# Fitting a nanobody to a bacterial RNA polymerase sigma factor

This site on a bacterial RNA polymerase sigma factor mixes hydrophobic helical surface with arginines and glutamates. A binder has to cover the nonpolar parts while leaving nearby charges access to a partner or to water.

Target sequence: MGERNIDLELVRRVQGGERQAFDVLVLKYQHKVVKLVARYVSDQSEALDITQEAFLKAYRAIGKFRGDSAFYTWLYRIAINTAKNYLVAQSRRPLETDIDQQPPEQVEGPGRQSLRENATPENLLLRDEIETTVFSAIEALPEDLRTAITLRELEGLSYEEIALAMGCPVGTVRSRIFRAREAINNKLEPLLS

Starting nanobody: DVQLVESGGGLVQAGGSLRVSCAASGRTFSVNSMGWFRQAPGKEREFVAAINLLLGITYYADSVKGRFTISRDSAKNTVYLQMNSLKPEDTAVYYCAAGPPILYSPGSEPEDYNYWGQGTQVTVSS

In silico complex, binder last:
């Protein structure tokens, strides 16, 4: 039975009221979600708090998961959105009261600075449309392309690590990631032109 | 069809600061990620920093976190690398790289990028 089928079975048990099945999903994915969130925040305590919030949101929303995507794709989307919302909330703090006490560079992580500079309503709407388009394009990919790009983009594996995980030559991984990025870029070009 | 031109390299004493820049020209709407790599003599090209131009997410190698800052001028398709607290081991040729959508990965592999600049020398003396 494939990993996607195992996850789906656990999800169906959670949807049927078996809370302990969700704990299995948390144990399976918590370290991957922490790594994903750490791309947005450098502080380990903040990354853990955001991760915990993401799983709470996933649990609350799991009844709406229909299985038309892999569970990890759906979960990662929740985690990215939770981290993004956290950073937007941080950037909206009254900076006047903190300016005299701390220089901005000393209190800002890489993702936090980028979101603060682009936290206008128009930029936030464009970012949401870009993210929606990217995840939709990934979900529309053939499975081998979807798996390769997910491992590279969302889980951060190297090309060699992906080759080992997928059981194929690294040249095949390069071809699959190239084709996946080309398909995603084709979906993005109308938004960016 | 995309050209990358680095500038701002030079000689600086240890503990000093330097800012390098990379200007992209040509069909820049196909450039969605930009990054900096460096290569010291006798070593392989190594990742320094990257920025996703669509989402504004930045990534840094562990060796430069807290010292280097990548940023951009969105109006001019220029990416900057501000290098503070420089060390002799930062001495290298710094290369700008650009490529298609690297949205959530660190962009730490040279294979993630389609276009490369000629490089700019940064030398940090002790």
């Amino acid at each position: 039975m494939g990993e996607r089928n195992i996850d789906l079975e656990l999800v169906r048990r959670v949807q049927g009221g078996e809370r302990q099945a969700f704990d299995v999903l948390v144990l399976k994915y918590q370290h991957k979600v922490v790594k994903l969130v750490a791309r947005y925040v450098s502080d380990q305590s903040e990354a853990l708090d955001i991760t915990q919030e993401a799983f709470l949101k996933a649990y609350r929303a799991i009844g709406k998961f229909r299985g038309d995507s892999a569970f990890y794709t759906w979960l990662y989307r929740i985690a990215i959105n939770t981290a993004k919302n956290y950073l937007v909330a941080q950037s909206r703090r009254p900076l006047e009261t903190d300016i005299d006490q701390q220089p901005p560079e000393q209190v800002e992580g890489p993702g936090r600075q980028s979101l603060r500079e682009n936290a206008t309503p128009e930029n936030l709407l464009l970012r949401d449309e870009i993210e929606t388009t990217v995840f939709s394009a990934i979900e529309a990919l053939p499975e081998d392309l979807r798996t390769a790009i997910t491992l590279r983009e969302l889980e951060g594996l190297s090309y060699e690590e992906i080759a080992l995980a997928m059981g194929c030559p690294v040249g095949t991984v390069r071809s699959r990631i190239f084709r996946a990025r080309e398909a995603i870029n084709n979906k993005l070009e109308p938004l960016l032109s | 069809d995309v050209q990358l031109v680095e500038s701002g390299g030079g000689l600086v004493q240890a503990g000093g600061s330097l800012r390098v820049s990379c200007a992209a020209s040509g069909r820049t709407f196909s450039v969605n990620s930009m990054g900096w790599f460096r290569q010291a003599p006798g070593k392989e090209r190594e990742f320094v920093a990257a920025i996703n131009l669509l989402l504004g997410i930045t990534y840094y190698a562990d060796s430069v976190k807290g010292r280097f800052t990548i940023s951009r001028d969105s109006a001019k398709n220029t990416v900057y690398l501000q290098m503070n607290s420089l060390k002799p081991e930062d001495t290298a040729v710094y290369y700008c790289a650009a490529g298609p959508p690297i949205l959530y990965s660190p962009g730490s592999e040279p294979e993630d990028y389609n276009y490369w600049g000629q490089g700019t020398q940064v030398t940090v003396s002790s």

Numbering runs sequentially along each chain, without an antibody scheme. All structures and binding outcomes here are computed, and none rests on a measurement. Each mutant is made from the best design so far and compared with it.

## L103R

Predicted binding after L103R is much weaker. In CDR3 of the binder, L103 rests against target V134, and its backbone hydrogen-bonds to target E153. The mutant cannot be placed reliably, plausibly because arginine brings a charge onto a hydrophobic surface.

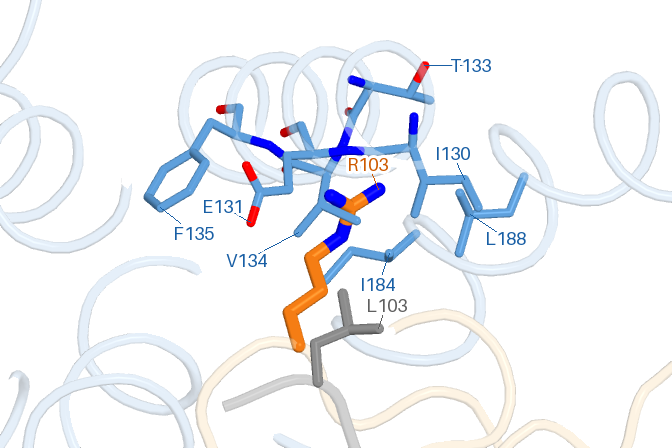
L103R, overlaid on the earlier pose near target V134, F135 and I184, with the old side chain gray, the new one orange and target residues blue. Each close-up shows one of several predicted models, with close polar atoms joined by dashes; the text counts only contacts that most of the models share.

## E111G

Consider E111G, which tends to leave predicted binding alone. Binder E111, in CDR3, lies against target Y159 and forms a salt bridge with R174. Glycine gives up both but makes a backbone hydrogen bond to Y159, while binder F29, Y104 and D112 gain contacts. The salt bridge appears replaceable, and the starting design stays.

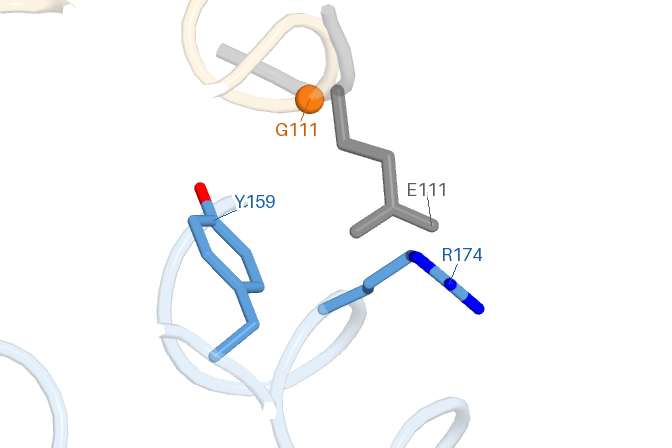
E111G beside target Y159 and R174.

## F29Y

Swapped into the starting design, F29Y does not appreciably alter modelled binding. Binder F29, in CDR1, only grazes target E189. Tyrosine settles against it, the pose moves, and binder S105 gains a hydrogen bond to target E153. These additions bring no clear benefit, so phenylalanine remains.

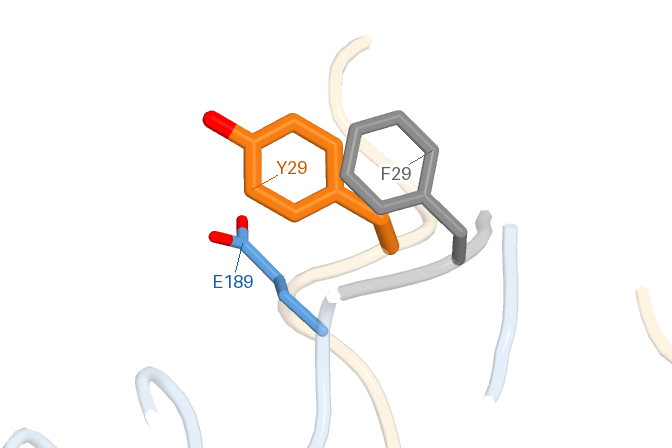
F29Y beside target E189.

## I102D

Here is the prediction for I102D: binding is sharply down. Binder I102, in CDR3, makes only glancing contact with target E153 and R181, yet the mutant has no dependable pose. Such light contacts do not explain the loss, though a carboxylate near E153 could be repelled.

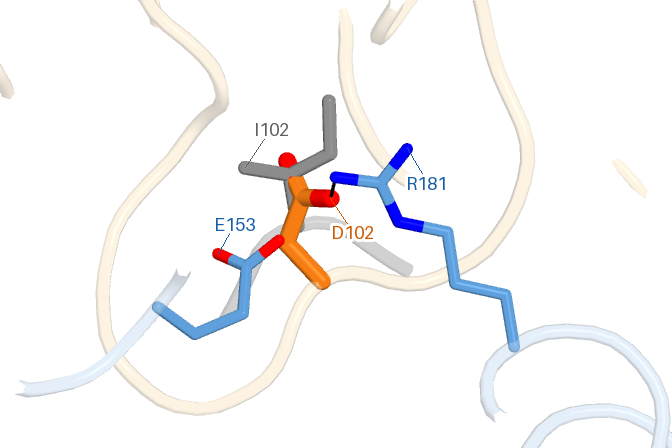
I102D near target E153 and R181.

## E111N

Computed binding after E111N is stronger. Like glycine, asparagine loses the salt bridge to target R174 and makes a backbone hydrogen bond to Y159, but it also stays in contact with that tyrosine. Binder E109 gains a salt bridge to target R152, while binder S105 loses a backbone hydrogen bond to E153. A neutral side chain that still covers Y159 may suit this spot, and E111N is carried forward.

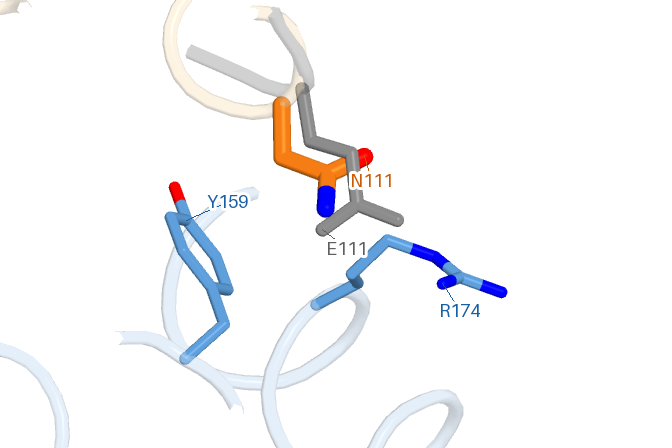
E111N beside target Y159 and R174.

## Y104D

Consider Y104D, which greatly worsens predicted binding. The binder's CDR3 tyrosine nestles against target I80, F135 and L154, with a backbone hydrogen bond to E153. In a shifted pose, aspartate keeps only the L154 contact and makes a backbone hydrogen bond to R39. This design seems to rely on the ring to cover that nonpolar surface.

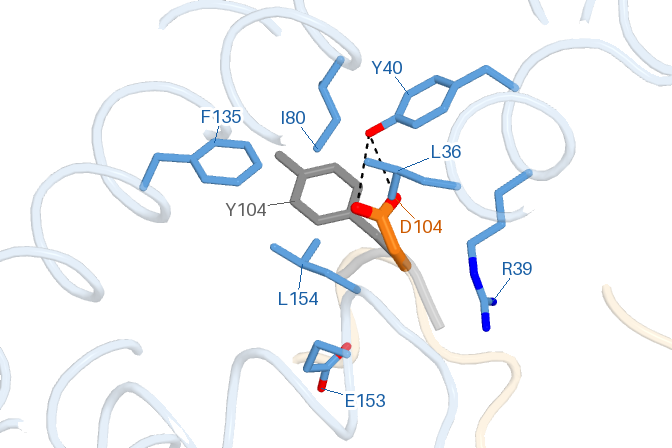
Y104D among target R39, I80, F135, E153 and L154.

## D112Y

Introduced into the best design so far, D112Y severely impairs modelled binding. Binder D112, in CDR3, forms salt bridges with target R152 and R181 and hydrogen-bonds to Y159. With tyrosine, no trustworthy pose emerges. A small carboxylate probably fits between the arginines in a way that a bulky, neutral ring cannot.

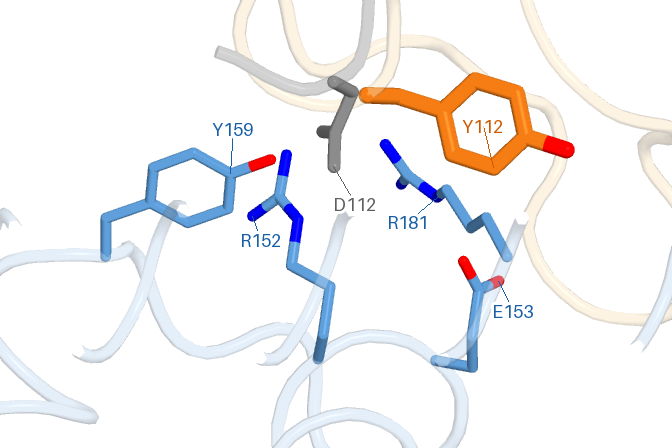
D112Y among target R152, Y159 and R181.

## E109W

For E109W, predicted binding is far down. Binder E109, also in CDR3, lies along target R152, S158 and Y159, pairing with the arginine's charge and hydrogen-bonding to the Y159 backbone. Tryptophan merely leans on R152. Its larger surface apparently cannot replace those polar interactions.

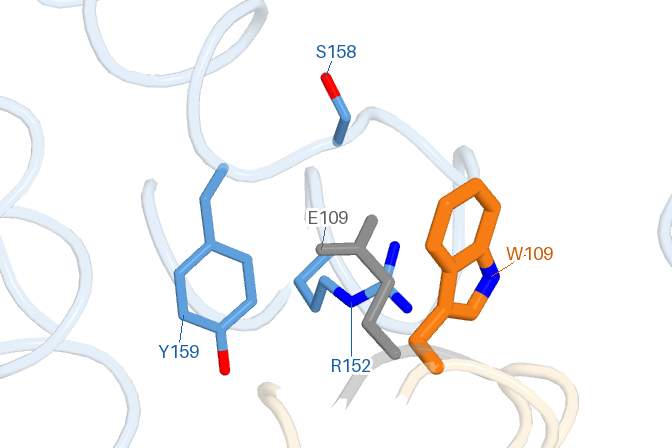
E109W beside target R152, S158 and Y159.

## P101E/Y104N

Expected binding after P101E/Y104N is much weaker. In CDR3, binder P101 touches target N185, whereas glutamate forms salt bridges with R152 and R181 but sits close to the like-charged E153. N104 contacts E153 and abandons the tyrosine's hold on I80, F135 and L154.

As the pose moves, binder I102 gains contacts with target V134, E153 and I184, but binder E109 loses its salt bridge to R152. The new charge pairs may come at the expense of an existing one, although neither substitution can be blamed alone.

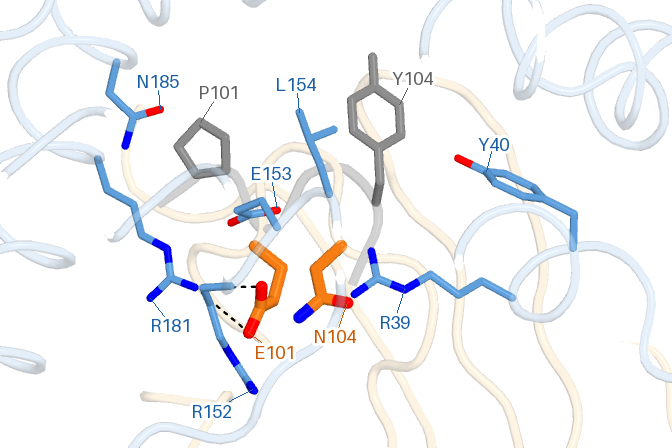
P101E/Y104N near target R152, E153, L154 and R181.

## F29N/P100G

Consider F29N/P100G, which improves predicted binding. Binder F29 has no consistent contact in the best design so far, while N29 hydrogen-bonds to target E189. In CDR3, P100 rests on target R181, which glycine only skims.

The pose changes, and binder P101 leaves target N185. Binder I102 now lies against target V134 and I184, with a backbone hydrogen bond to E153. Glycine's flexibility may let the loop settle differently, but the credit belongs to the pair, and both substitutions are carried forward.

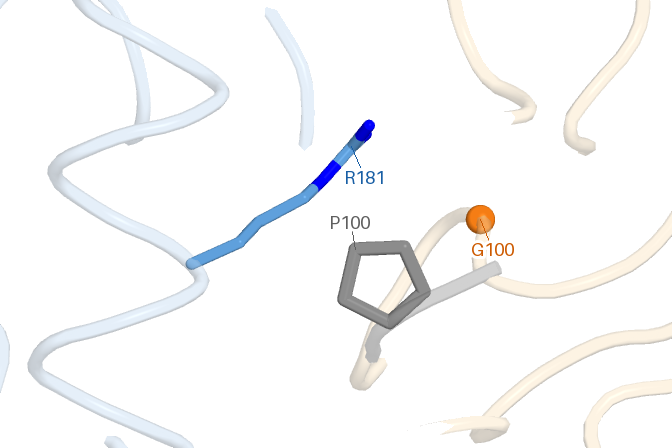
P100G beside target R181, with the old binder overlaid on the new pose.

## Y104I

Placed in this updated design, Y104I impairs computed binding. Binder Y104 now contacts target Y40, I80, E131 and F135, and hydrogen-bonds to E131 through its side chain and to R39 and E153 through its backbone. Isoleucine touches only R39, and the shifted pose separates binder L55 from target R127. Hydrophobicity alone seems insufficient here, so tyrosine stays.

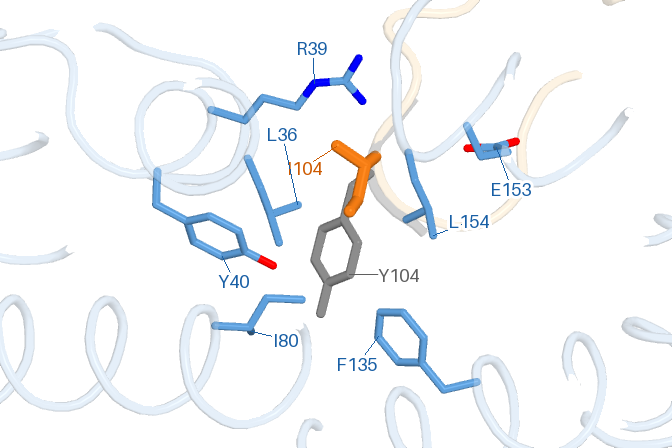
Y104I among target R39, Y40, I80, F135 and E153.

## N29R

The prediction for N29R is that binding is essentially flat. Asparagine's hydrogen bond to target E189 gives way to a faint contact, with no salt bridge despite the opposite charges. Binder G100 gains a backbone hydrogen bond to target R181. Position 29 looks tolerant, and N29 is kept.

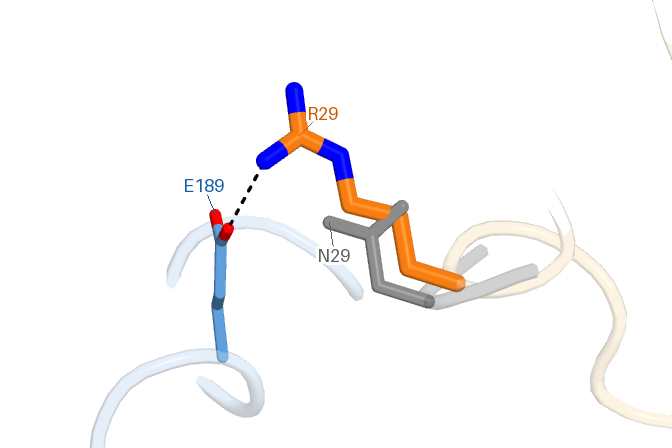
N29R beside target E189.

## Y104D

Predicted binding after Y104D, now in a design carrying F29N/P100G/E111N, is stronger. Aspartate surrenders the tyrosine's contacts with target R39, Y40, I80, E131 and F135 and only brushes E153. The pose shifts, bringing binder P101 against target E153 and binder L103 against L154. Y104D is carried forward.

The same substitution was strongly unfavorable before F29N/P100G. With I102 now seated on the hydrophobic surface, the loop may be able to do without the ring and let its neighbors move in. The contacts do not fully explain why aspartate helps where isoleucine does not.

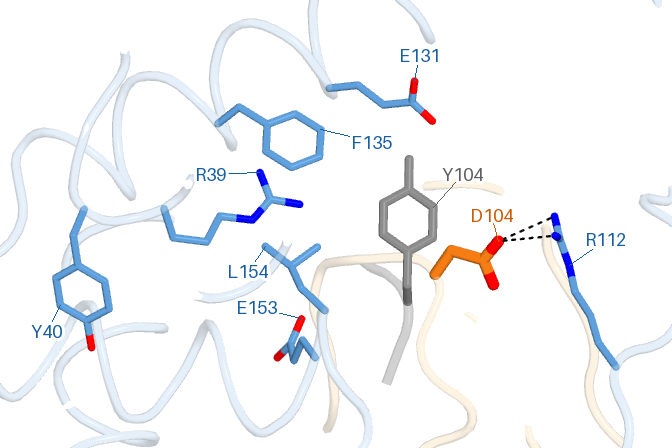
Y104D near target R39, E131, F135, E153 and L154.

## N114G

Consider N114G, which leaves modelled binding about where it was. Binder N114, late in CDR3, rests against target F178. Glycine makes no lasting contact and the pose moves, suggesting that the F178 contact contributes little. Asparagine is retained.

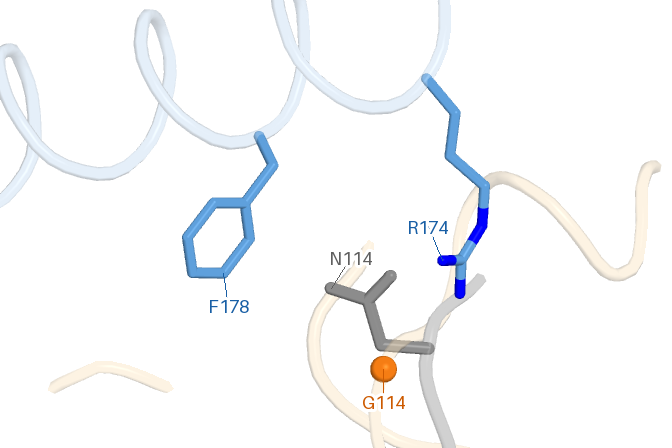
N114G near target R174 and F178.

## G100F

Swapped into the best design so far, G100F badly impairs predicted binding. Binder G100 lies just within reach of target R181, and the phenylalanine mutant finds no reliable placement. The ring may crowd that helix or prevent the loop from taking the shape that glycine allows.

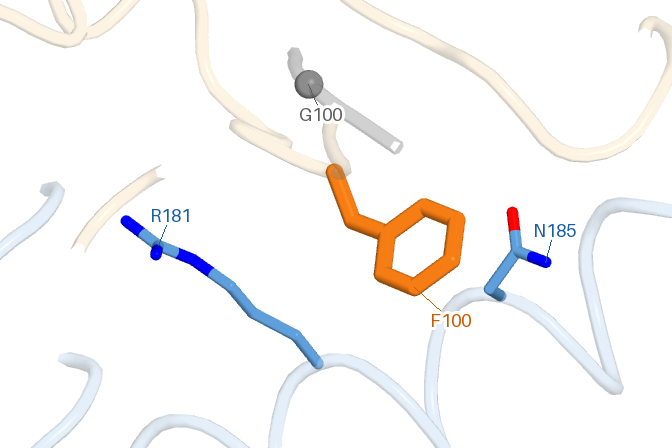
G100F near target R181 and N185.

## I102T/N111S

With I102T/N111S, computed binding is steeply down. Binder I102 contacts target V134, R181 and I184. In a shifted pose, threonine keeps I184 and the backbone hydrogen bond to E153, and adds a side-chain bond to E153, but loses V134 and R181. S111 preserves asparagine's contacts with target Y159 and R174 and adds a hydrogen bond to R174. Lost nonpolar contact at 102 is a plausible cause, though the substitutions are not tested separately.

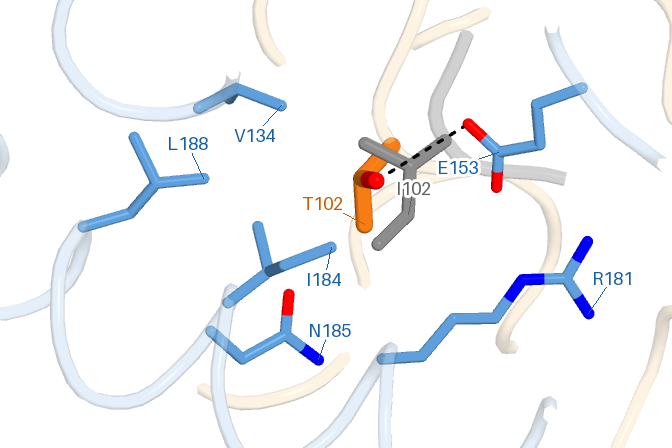
I102T among target V134, E153, R181 and I184.

## What the target wants from a binder

The best design overall carries F29N/P100G/Y104D/E111N. It is predicted to bind far better than the starting nanobody, and its interface is modelled with confidence.

Final sequence: DVQLVESGGGLVQAGGSLRVSCAASGRTNSVNSMGWFRQAPGKEREFVAAINLLLGITYYADSVKGRFTISRDSAKNTVYLQMNSLKPEDTAVYYCAAGGPILDSPGSEPNDYNYWGQGTQVTVSS

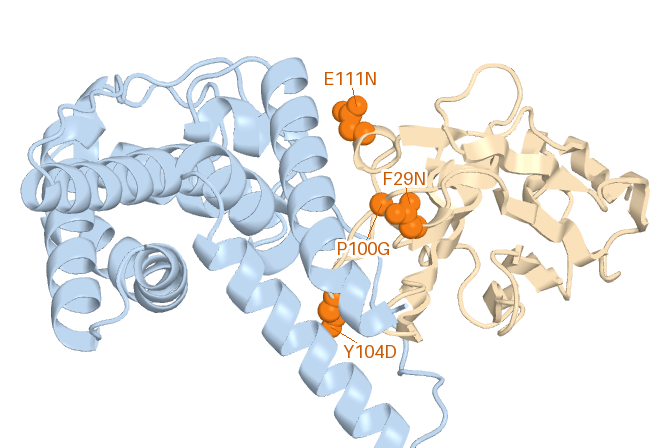
The final complex, with the target pale blue, the binder pale orange and the side chains that differ from the start as orange spheres.

The predictions favor a CDR3 with a hydrophobic stretch followed by precisely placed polar groups. Binder I102 and L103 cover target V134, F135, L154 and I184, while their backbones hydrogen-bond to E153. Acidic side chains suit binder positions 109 and 112, where E109 pairs with target R152 and D112 with both R152 and R181. At 111, neutral asparagine against target Y159 is preferred to glutamate. CDR1 and CDR2 add contacts that these mutants do not test, including binder N32 with target N185 and binder L54 with target L192.

Glycine at binder position 100 is favored when introduced together with N29, while positions 29 and 114 tolerate the single substitutions tried. Position 104 depends on context, preferring tyrosine before F29N/P100G and aspartate afterward. The predictions argue against charges like those tried at 102 and 103, and against bulky aromatics at 100, 109 and 112. They also suggest judging a new salt bridge or hydrogen bond by what it displaces.